# Side-chain changes in a minibinder against a Bacteroidota nucleotidyltransferase

The target was a nucleotidyltransferase from Bacteroidota, or possibly one domain of it.

Target sequence: MELVERNRDQLIELCVNHKVGQLYIFGSALTNQFNESSDMDFLVQFGRIDLLEYFDNYMDFKEQLETLFGRSVDLIENQAIKNPIFRRVIDREKQLIYERKSA

Starting minibinder sequence: MSEEERLARRVVRLVGFMKTLWEQMEEYRKNRGSLRNREKFVQTLFLYIKAAKAFVQLVKENPDKAGFILKIAIEVLSQ

In silico complex, binder last:
Amino acid sequence: MELVERNRDQLIELCVNHKVGQLYIFGSALTNQFNESSDMDFLVQFGRIDLLEYFDNYMDFKEQLETLFGRSVDLIENQAIKNPIFRRVIDREKQLIYERKSA
Amino acid sequence: MSEEERLARRVVRLVGFMKTLWEQMEEYRKNRGSLRNREKFVQTLFLYIKAAKAFVQLVKENPDKAGFILKIAIEVLSQ
């Protein structure tokens, strides 16, 4: 979480520029085992994006998160979670780090 | 950059990512014993299908360039 807070302004700008509705962090970044070699796991809900724009948007957002945090990023799109056991695990441990203001 | 160059870069990026996703799916498929790997396989498949739909739409929106797009896609997949 301190890594997120140190980069909060840039993170917000990335989220705004990539049509992010909500962004959550989960996994090892929320544990005491997180270190300089750890991946970061994010769960993203995008707003409305045209299909052709979606893929460029997803790839660029992921790459820019990796640059911002200096490590590999697992960027999970919220709608891709189909297993209810996995959904419950993520929903229990995730922390909201960005939410788009309505209007 | 020309319209043709912009299209080419988009195809390279999209098809390159599809190739990476395919390779990742095979890795997760080999280790399906863990819940994490099974979920990563599903996530990777979701992205792959979405990328494939984007590729189809790209061809549909550029019908006069379908041969050009295919040539680039084949080159990327052959690396």

Every structure and binding outcome described here was predicted by computation, and none was measured.

## Tyrosine in place of Phe17 and Lys50

For binding to the target, tyrosine in place of both Phe17 and Lys50 of the binder was predicted to be harmful. The first change added a hydroxyl to a ring in helix 1, and the second exchanged a flexible positive side chain in helix 2 for an aromatic one. Neither the starting design nor this candidate could be placed reliably on the target, so contacts could not explain the loss. The starting design remained the parent sequence, the best so far and the basis for the next candidate.

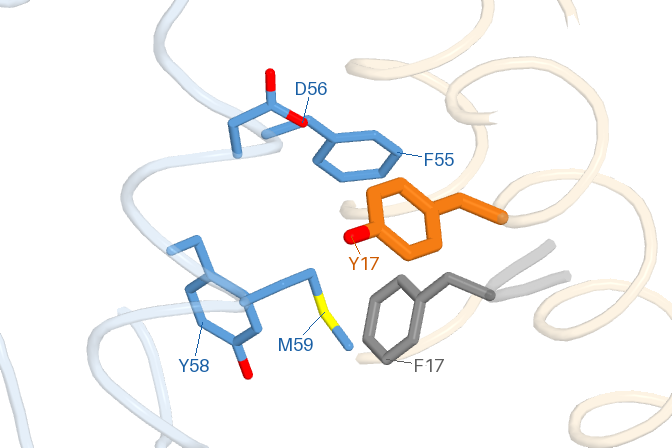
Tyrosine in place of binder Phe17, with the old side chain gray, the new one orange, and target Phe55, Asp56, Tyr58 and Met59 blue. The close-ups each come from a single predicted structure, whose polar contacts are dashed; the text goes by what most predictions agree on, which may be fewer bonds.

## Glutamine in place of Leu47, aspartate in place of Glu61

When glutamine in place of Leu47 and aspartate in place of Glu61 were introduced into the binder's helix 2, the predicted complex was weaker. One change made a hydrophobic position polar, while the other shortened an acidic side chain. The docking stayed uncertain, their effects could not be separated, and neither was kept.

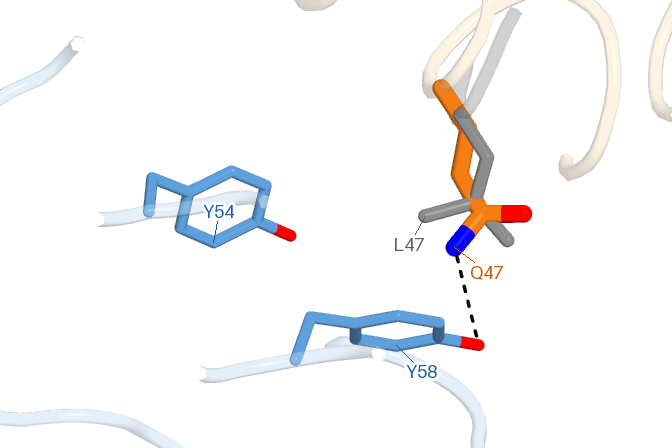
Glutamine in place of binder Leu47, with target Tyr54 and Tyr58.

## Tyrosine in place of Glu39, isoleucine in place of Gln57

Tyrosine in place of Glu39 and isoleucine in place of Gln57 rendered the binder neither more nor less potent in the prediction. Both made helix 2 more hydrophobic, yet no dependable binding geometry emerged. The parent sequence stayed as it was.

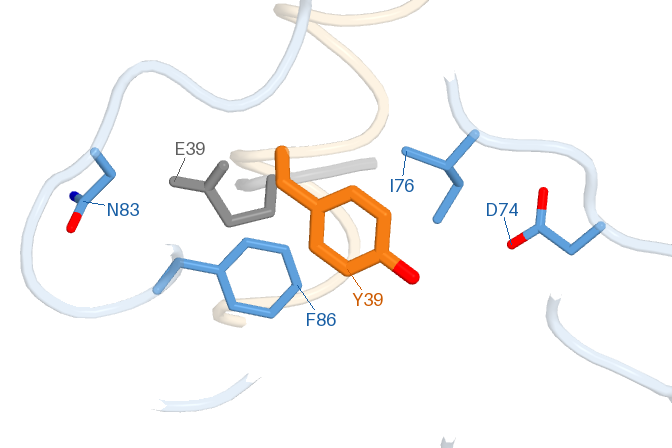
Tyrosine in place of binder Glu39, with target Asp74, Ile76, Asn83 and Phe86.

## Valine in place of Leu47

Valine in place of binder Leu47 was flagged for a possible loss of predicted affinity. Valine is also hydrophobic, but it is shorter and less suited to a helix. With glutamine having appeared here in another weaker candidate, leucine's reach or helical preference may have mattered, although no trustworthy contacts were available to test this. Leucine was retained.

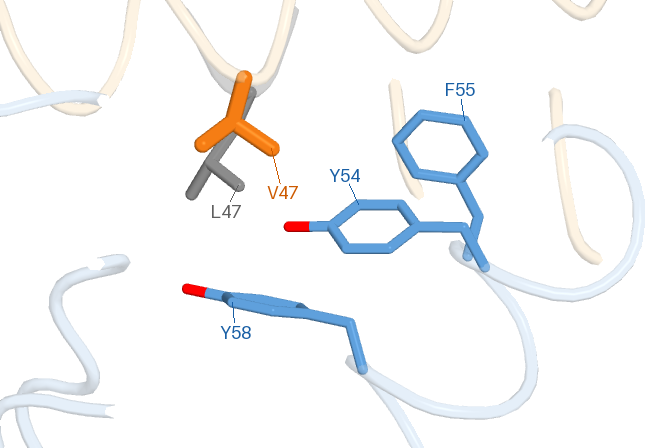
Valine in place of binder Leu47, with target Tyr54, Phe55 and Tyr58.

## Aspartate in place of Ala54

With aspartate in place of binder Ala54, the modelled interaction was undermined. A small residue that favors helices gave way to a charged one that is costly to bury. Either property could have contributed, but the position of helix 2 on the target was still unresolved. The change was dropped.

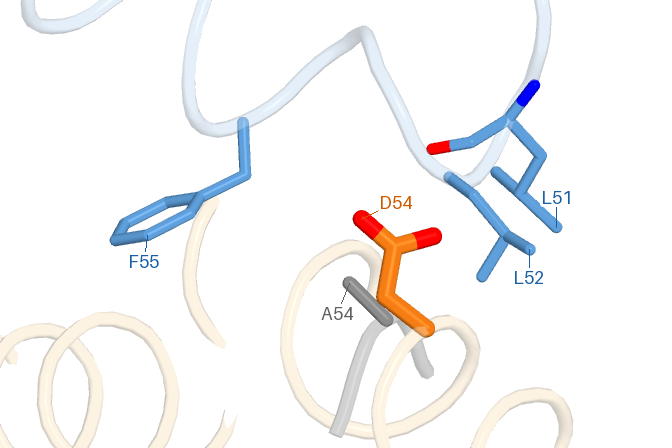
Aspartate in place of binder Ala54, with target Leu51, Leu52 and Phe55.

## Tryptophan in place of Arg13, glycine in place of Ala51

The candidate with tryptophan in place of binder Arg13 and glycine in place of binder Ala51 came back with predicted affinity down. Helix 1 traded a positive charge for a bulky ring, and helix 2 lost a methyl group. No credible interface was available to show which mattered, and both changes were set aside.

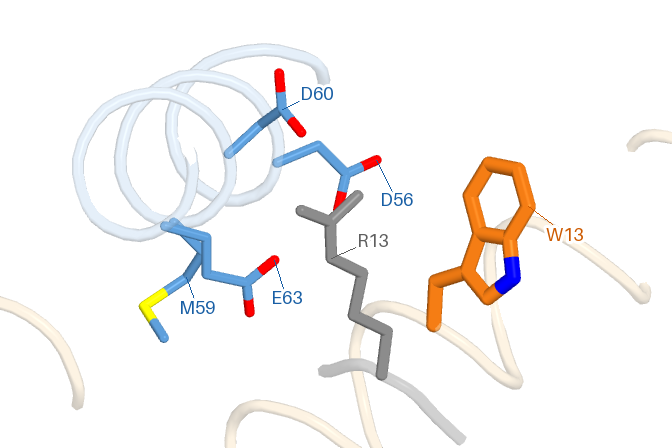
Tryptophan in place of binder Arg13, with target Asp56, Met59, Asp60 and Glu63.

## Phenylalanine in place of Arg13

For predicted binding, phenylalanine in place of binder Arg13 was harmful. Both candidates with an aromatic residue here had now fared worse, this one with no accompanying change. That suggested a role for arginine's charge or flexibility, though the uncertain docking identified no partner for it. Arginine stayed.

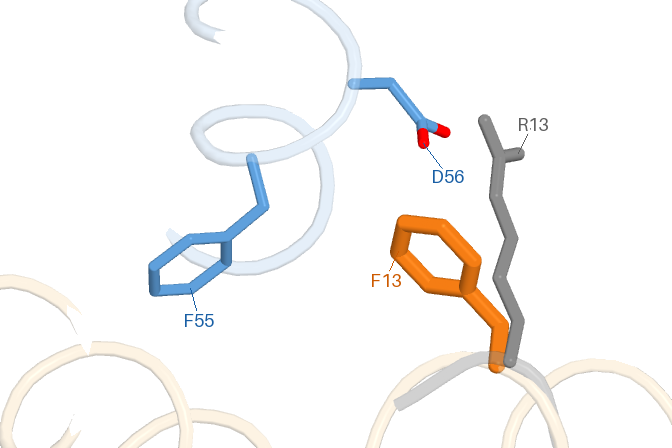
Phenylalanine in place of binder Arg13, with target Phe55 and Asp56 and the old binder superposed on the new pose.

## Lysine in place of Arg10, histidine in place of Phe17

When lysine in place of Arg10 and histidine in place of Phe17 were introduced into the binder's helix 1, the computed complex was about as stable as before. The first change preserved a positive charge, and the second preserved a ring while making it smaller and more polar. The binder still lacked a well-defined placement, and the parent sequence was unchanged.

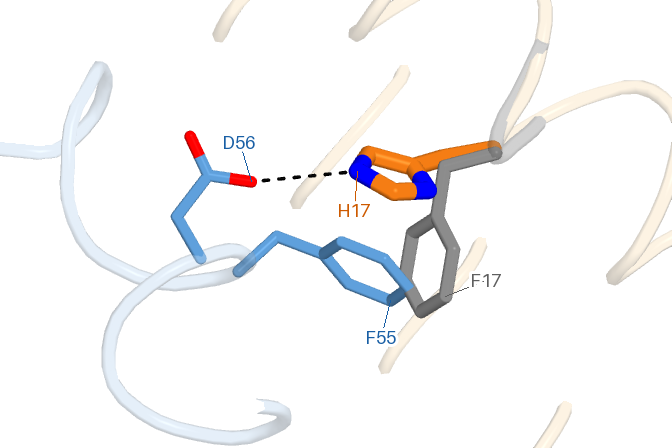
Histidine in place of binder Phe17, with target Phe55 and Asp56 and the old binder superposed on the new pose.

## Glutamate in place of Lys40

Glutamate in place of Lys40 left the binder less potent at binding the target, according to the prediction. Reversing this charge in helix 2 would be unfavorable near an acidic surface, but the models were too uncertain to establish such a neighbor. The change was not kept.

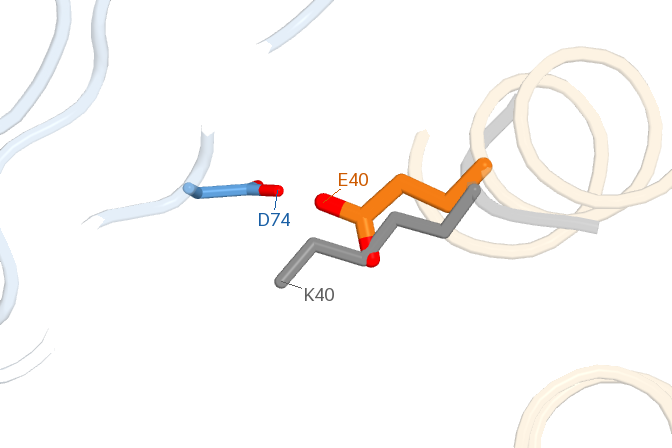
Glutamate in place of binder Lys40, with target Asp74.

## Leucine in place of Lys40

Leucine in place of binder Lys40 also drew a flag for possible loss of computed affinity. Since a neutral replacement fared worse as well as an acidic one, the simplest inference was that the positive charge itself helped. Reliable contacts were again lacking, and lysine remained.

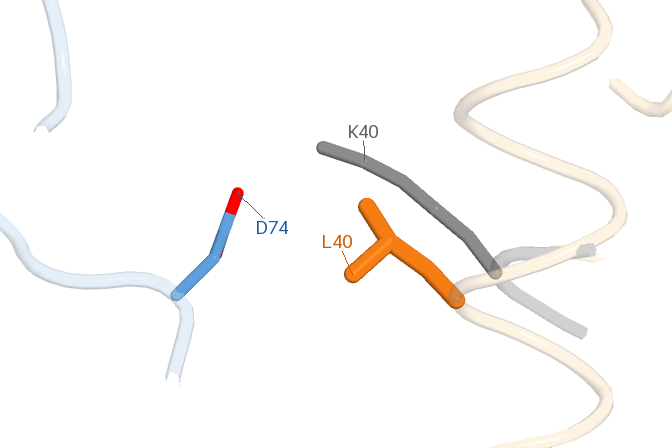
Leucine in place of binder Lys40, with target Asp74.

## Glutamate in place of Val42

Owing to glutamate in place of binder Val42, the predicted interaction was reinforced. For the first time the binder settled into a well-defined position, with Glu42 in helix 2 just grazing target Ala80 and Lys82. Attraction to the lysine may have helped, as may glutamate's greater helical preference, but such light contact did not fully explain the gain. This candidate became the parent sequence.

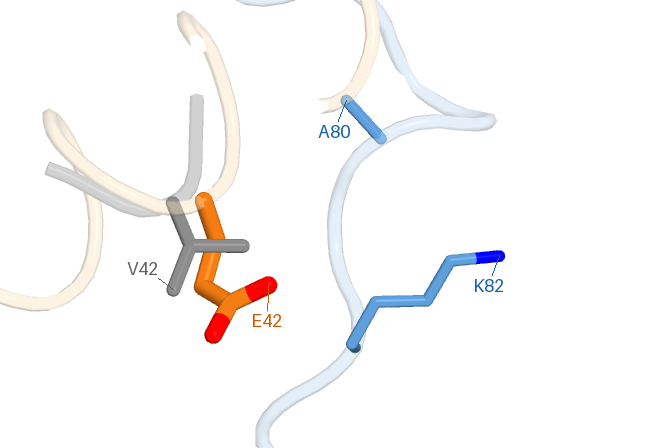
Glutamate in place of binder Val42, with target Ala80 and Lys82.

## Glycine in place of Ala51

With glycine in place of binder Ala51, this time alone, predicted affinity was essentially flat. Alanine had rested against target Phe55, whereas glycine hardly reached it. Meanwhile, binder Leu21 gained contact with Phe55, and binder Lys53 with target Leu51. These gains may have offset the missing methyl group. The parent sequence kept alanine.

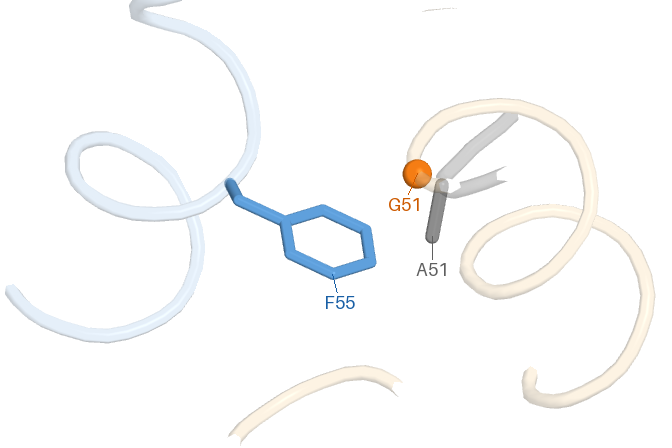
Glycine in place of binder Ala51, with target Phe55.

## Leucine in place of Lys40, with Glu42 present

For binding to the target, leucine in place of binder Lys40 was predicted to be harmful in this parent sequence too. Lysine had brushed target Asp74, while leucine made no consistent contact with the target. Opposite charges attract even without close packing, so losing the attraction to Asp74 could account for both leucine candidates and the earlier glutamate one. Lys40 was retained.

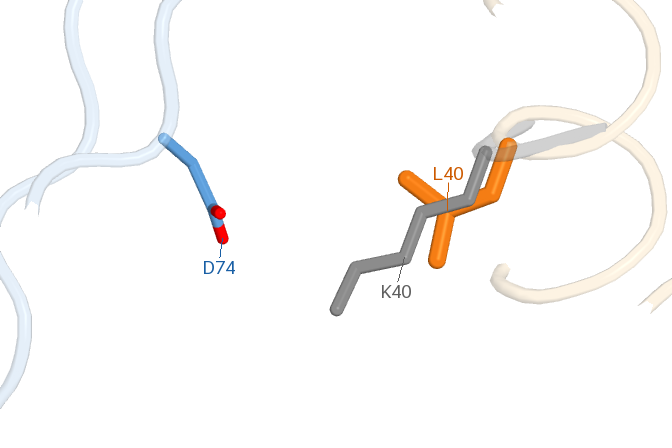
Leucine in place of binder Lys40 in the Glu42 background, with target Asp74.

## Asparagine in place of Gln43, glutamine in place of Ala51

When asparagine in place of Gln43 and glutamine in place of Ala51 were introduced into the binder's helix 2, the predicted complex was far tighter. Gln43 had lain against target Ile76 and Glu77 and hydrogen-bonded to the Glu77 backbone. Asn43 kept that bond, added hydrogen bonds to target Tyr58 and the Leu75 backbone, and packed against Ile76 and Ala80. An amide can both donate and accept hydrogen bonds, and the shorter side chain apparently positioned it well along this target strand.

Gln51 leaned on target Phe55, as alanine had. Elsewhere, binder Leu47 shifted from target Tyr54 to Glu77, binder Leu21 met target Phe55, binder Lys53 met target Leu51, and binder Gln57 left target Leu52. The new hydrogen bonds offered a plausible explanation, but neither change was tested alone, so the credit belonged to the pair. Both entered the parent sequence.

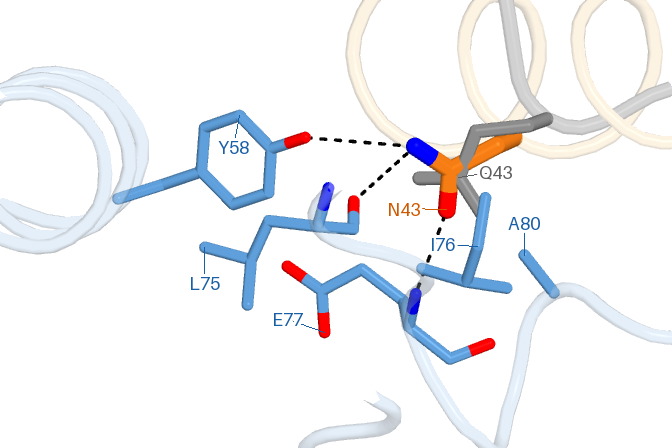
Asparagine in place of binder Gln43, with target Tyr58, Leu75, Ile76, Glu77 and Ala80.

## Isoleucine in place of Phe46

Isoleucine in place of Phe46 rendered the binder far less potent in the prediction. From helix 2, the phenylalanine ring had spanned target Tyr54, Glu77, Gln79 and Ala80, whereas isoleucine reached only Gln79 and Ala80. Binder Leu47 also lost its contact with target Glu77, and binder Lys53 with target Leu51. Hydrophobicity alone was apparently insufficient: the broad, flat ring seemed to bridge separate parts of the target and help seat its neighbors. Phe46 stayed.

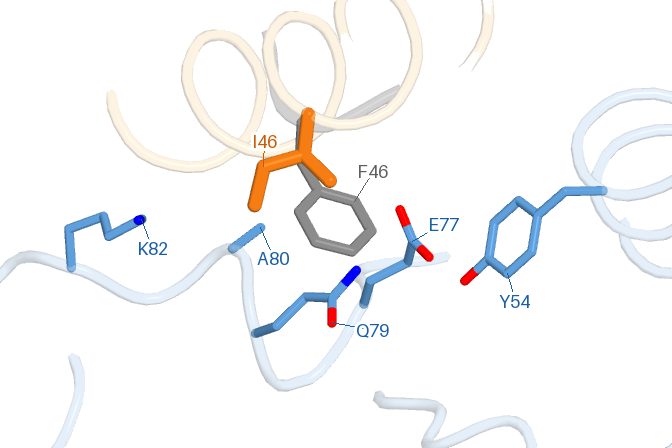
Isoleucine in place of binder Phe46, with target Tyr54, Glu77, Gln79, Ala80 and Lys82.

## Glutamate in place of Lys50

Glutamate in place of binder Lys50 was flagged as a possible loss in modelled affinity. Both side chains lay against target Tyr54. Binder Leu47 moved from target Glu77 back to Tyr54, and binder Glu39 gained contact with target Ile81, so the contacts gave no clear explanation. Lysine's long chain and positive charge may suit the tyrosine ring better, an inference compatible with the weaker candidate that had carried tyrosine at binder position 50. The change was discarded.

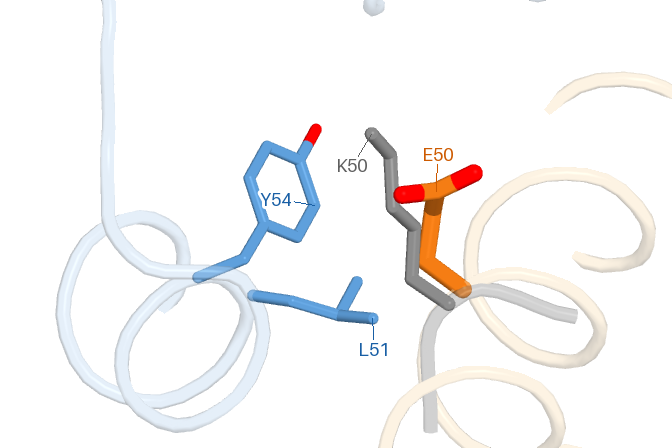
Glutamate in place of binder Lys50, with target Leu51 and Tyr54.

## Isoleucine in place of Glu39

With isoleucine in place of binder Glu39, the computed interaction was reinforced. Glutamate had touched target Phe86, while isoleucine nestled among Ile76, Phe86 and Ile90. Nearby, binder Lys40 packed against target Asp74, and binder Glu42 gained hydrogen bonds to the backbone of target Lys82 and Asn83.

A branched hydrocarbon probably suited this oily patch better than a carboxylate, which prefers water. Tyrosine here had brought no gain, but it was larger, came with another change, and was tried in a binder with no settled placement. Ile39 was carried forward.

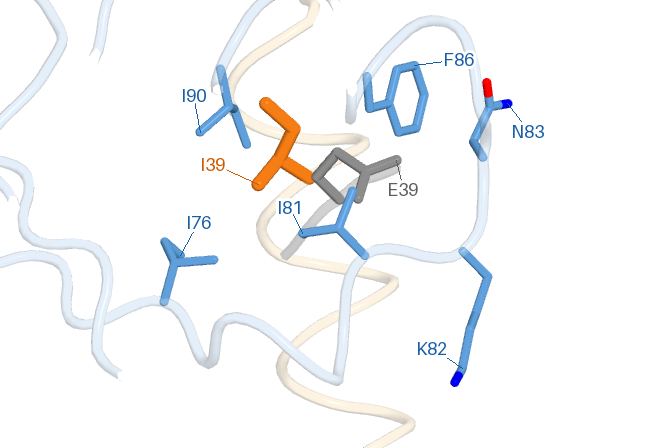
Isoleucine in place of binder Glu39, with target Ile76, Ile81, Lys82, Asn83, Phe86 and Ile90.

## The final design

The best design overall carried isoleucine in place of Glu39, glutamate in place of Val42, asparagine in place of Gln43 and glutamine in place of Ala51, all in helix 2. Its predicted binding was far better than that of the starting design, and its interface was modelled with confidence.

Final sequence: MSEEERLARRVVRLVGFMKTLWEQMEEYRKNRGSLRNRIKFENTLFLYIKQAKAFVQLVKENPDKAGFILKIAIEVLSQ

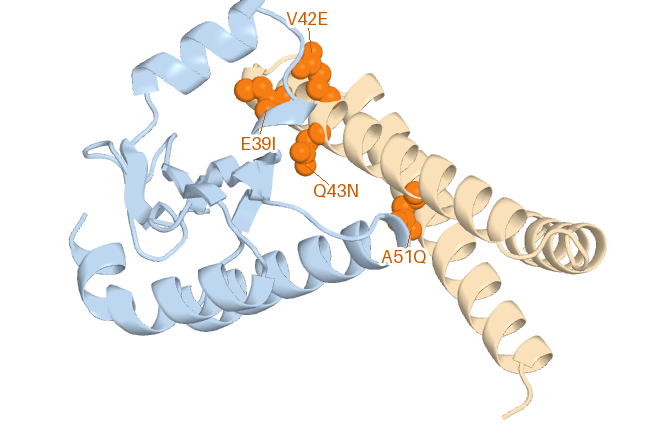
The whole final complex, with the target pale blue, the binder pale orange, and side chains that differ from the start as orange spheres.

## What the predictions favored for this target

The predictions favored a binder whose helix 2 carried most of the interface. At its center were an aromatic ring at binder position 46, against target Glu77, Gln79 and Ala80, and a short amide at position 43, hydrogen-bonded to target Tyr58 and the backbone of Leu75 and Glu77. Asn43 was favored in combination with Gln51.

Toward one end, the models preferred a branched hydrophobic residue at binder position 39 for target Ile76, Phe86 and Ile90, and glutamate at position 42 for the loop backbone at target Lys82 and Asn83. Positive side chains met the target's acids through salt bridges: binder Lys40 with Asp74, the untested binder Arg36 with Asp39, Asp41 and Asp74, and binder Arg13 with Asp56.

Toward the other end, the target's aromatic residues were covered by binder Leu47 on Phe55 and Tyr58, binder Lys50 on Tyr54, and binder Phe17, Leu21 and Gln51 on Phe55. Binder Ala54 sat against target Leu51 and Leu52, which suggested a need for a small nonpolar side chain there.

The predictions argued most strongly against trading the ring at binder position 46 for isoleucine. They also disfavored removing the positive charge at position 40 and placing glutamate at 50. With less certainty, because those candidates never docked reliably, they disfavored an aromatic residue at 13, valine at 47 and aspartate at 54.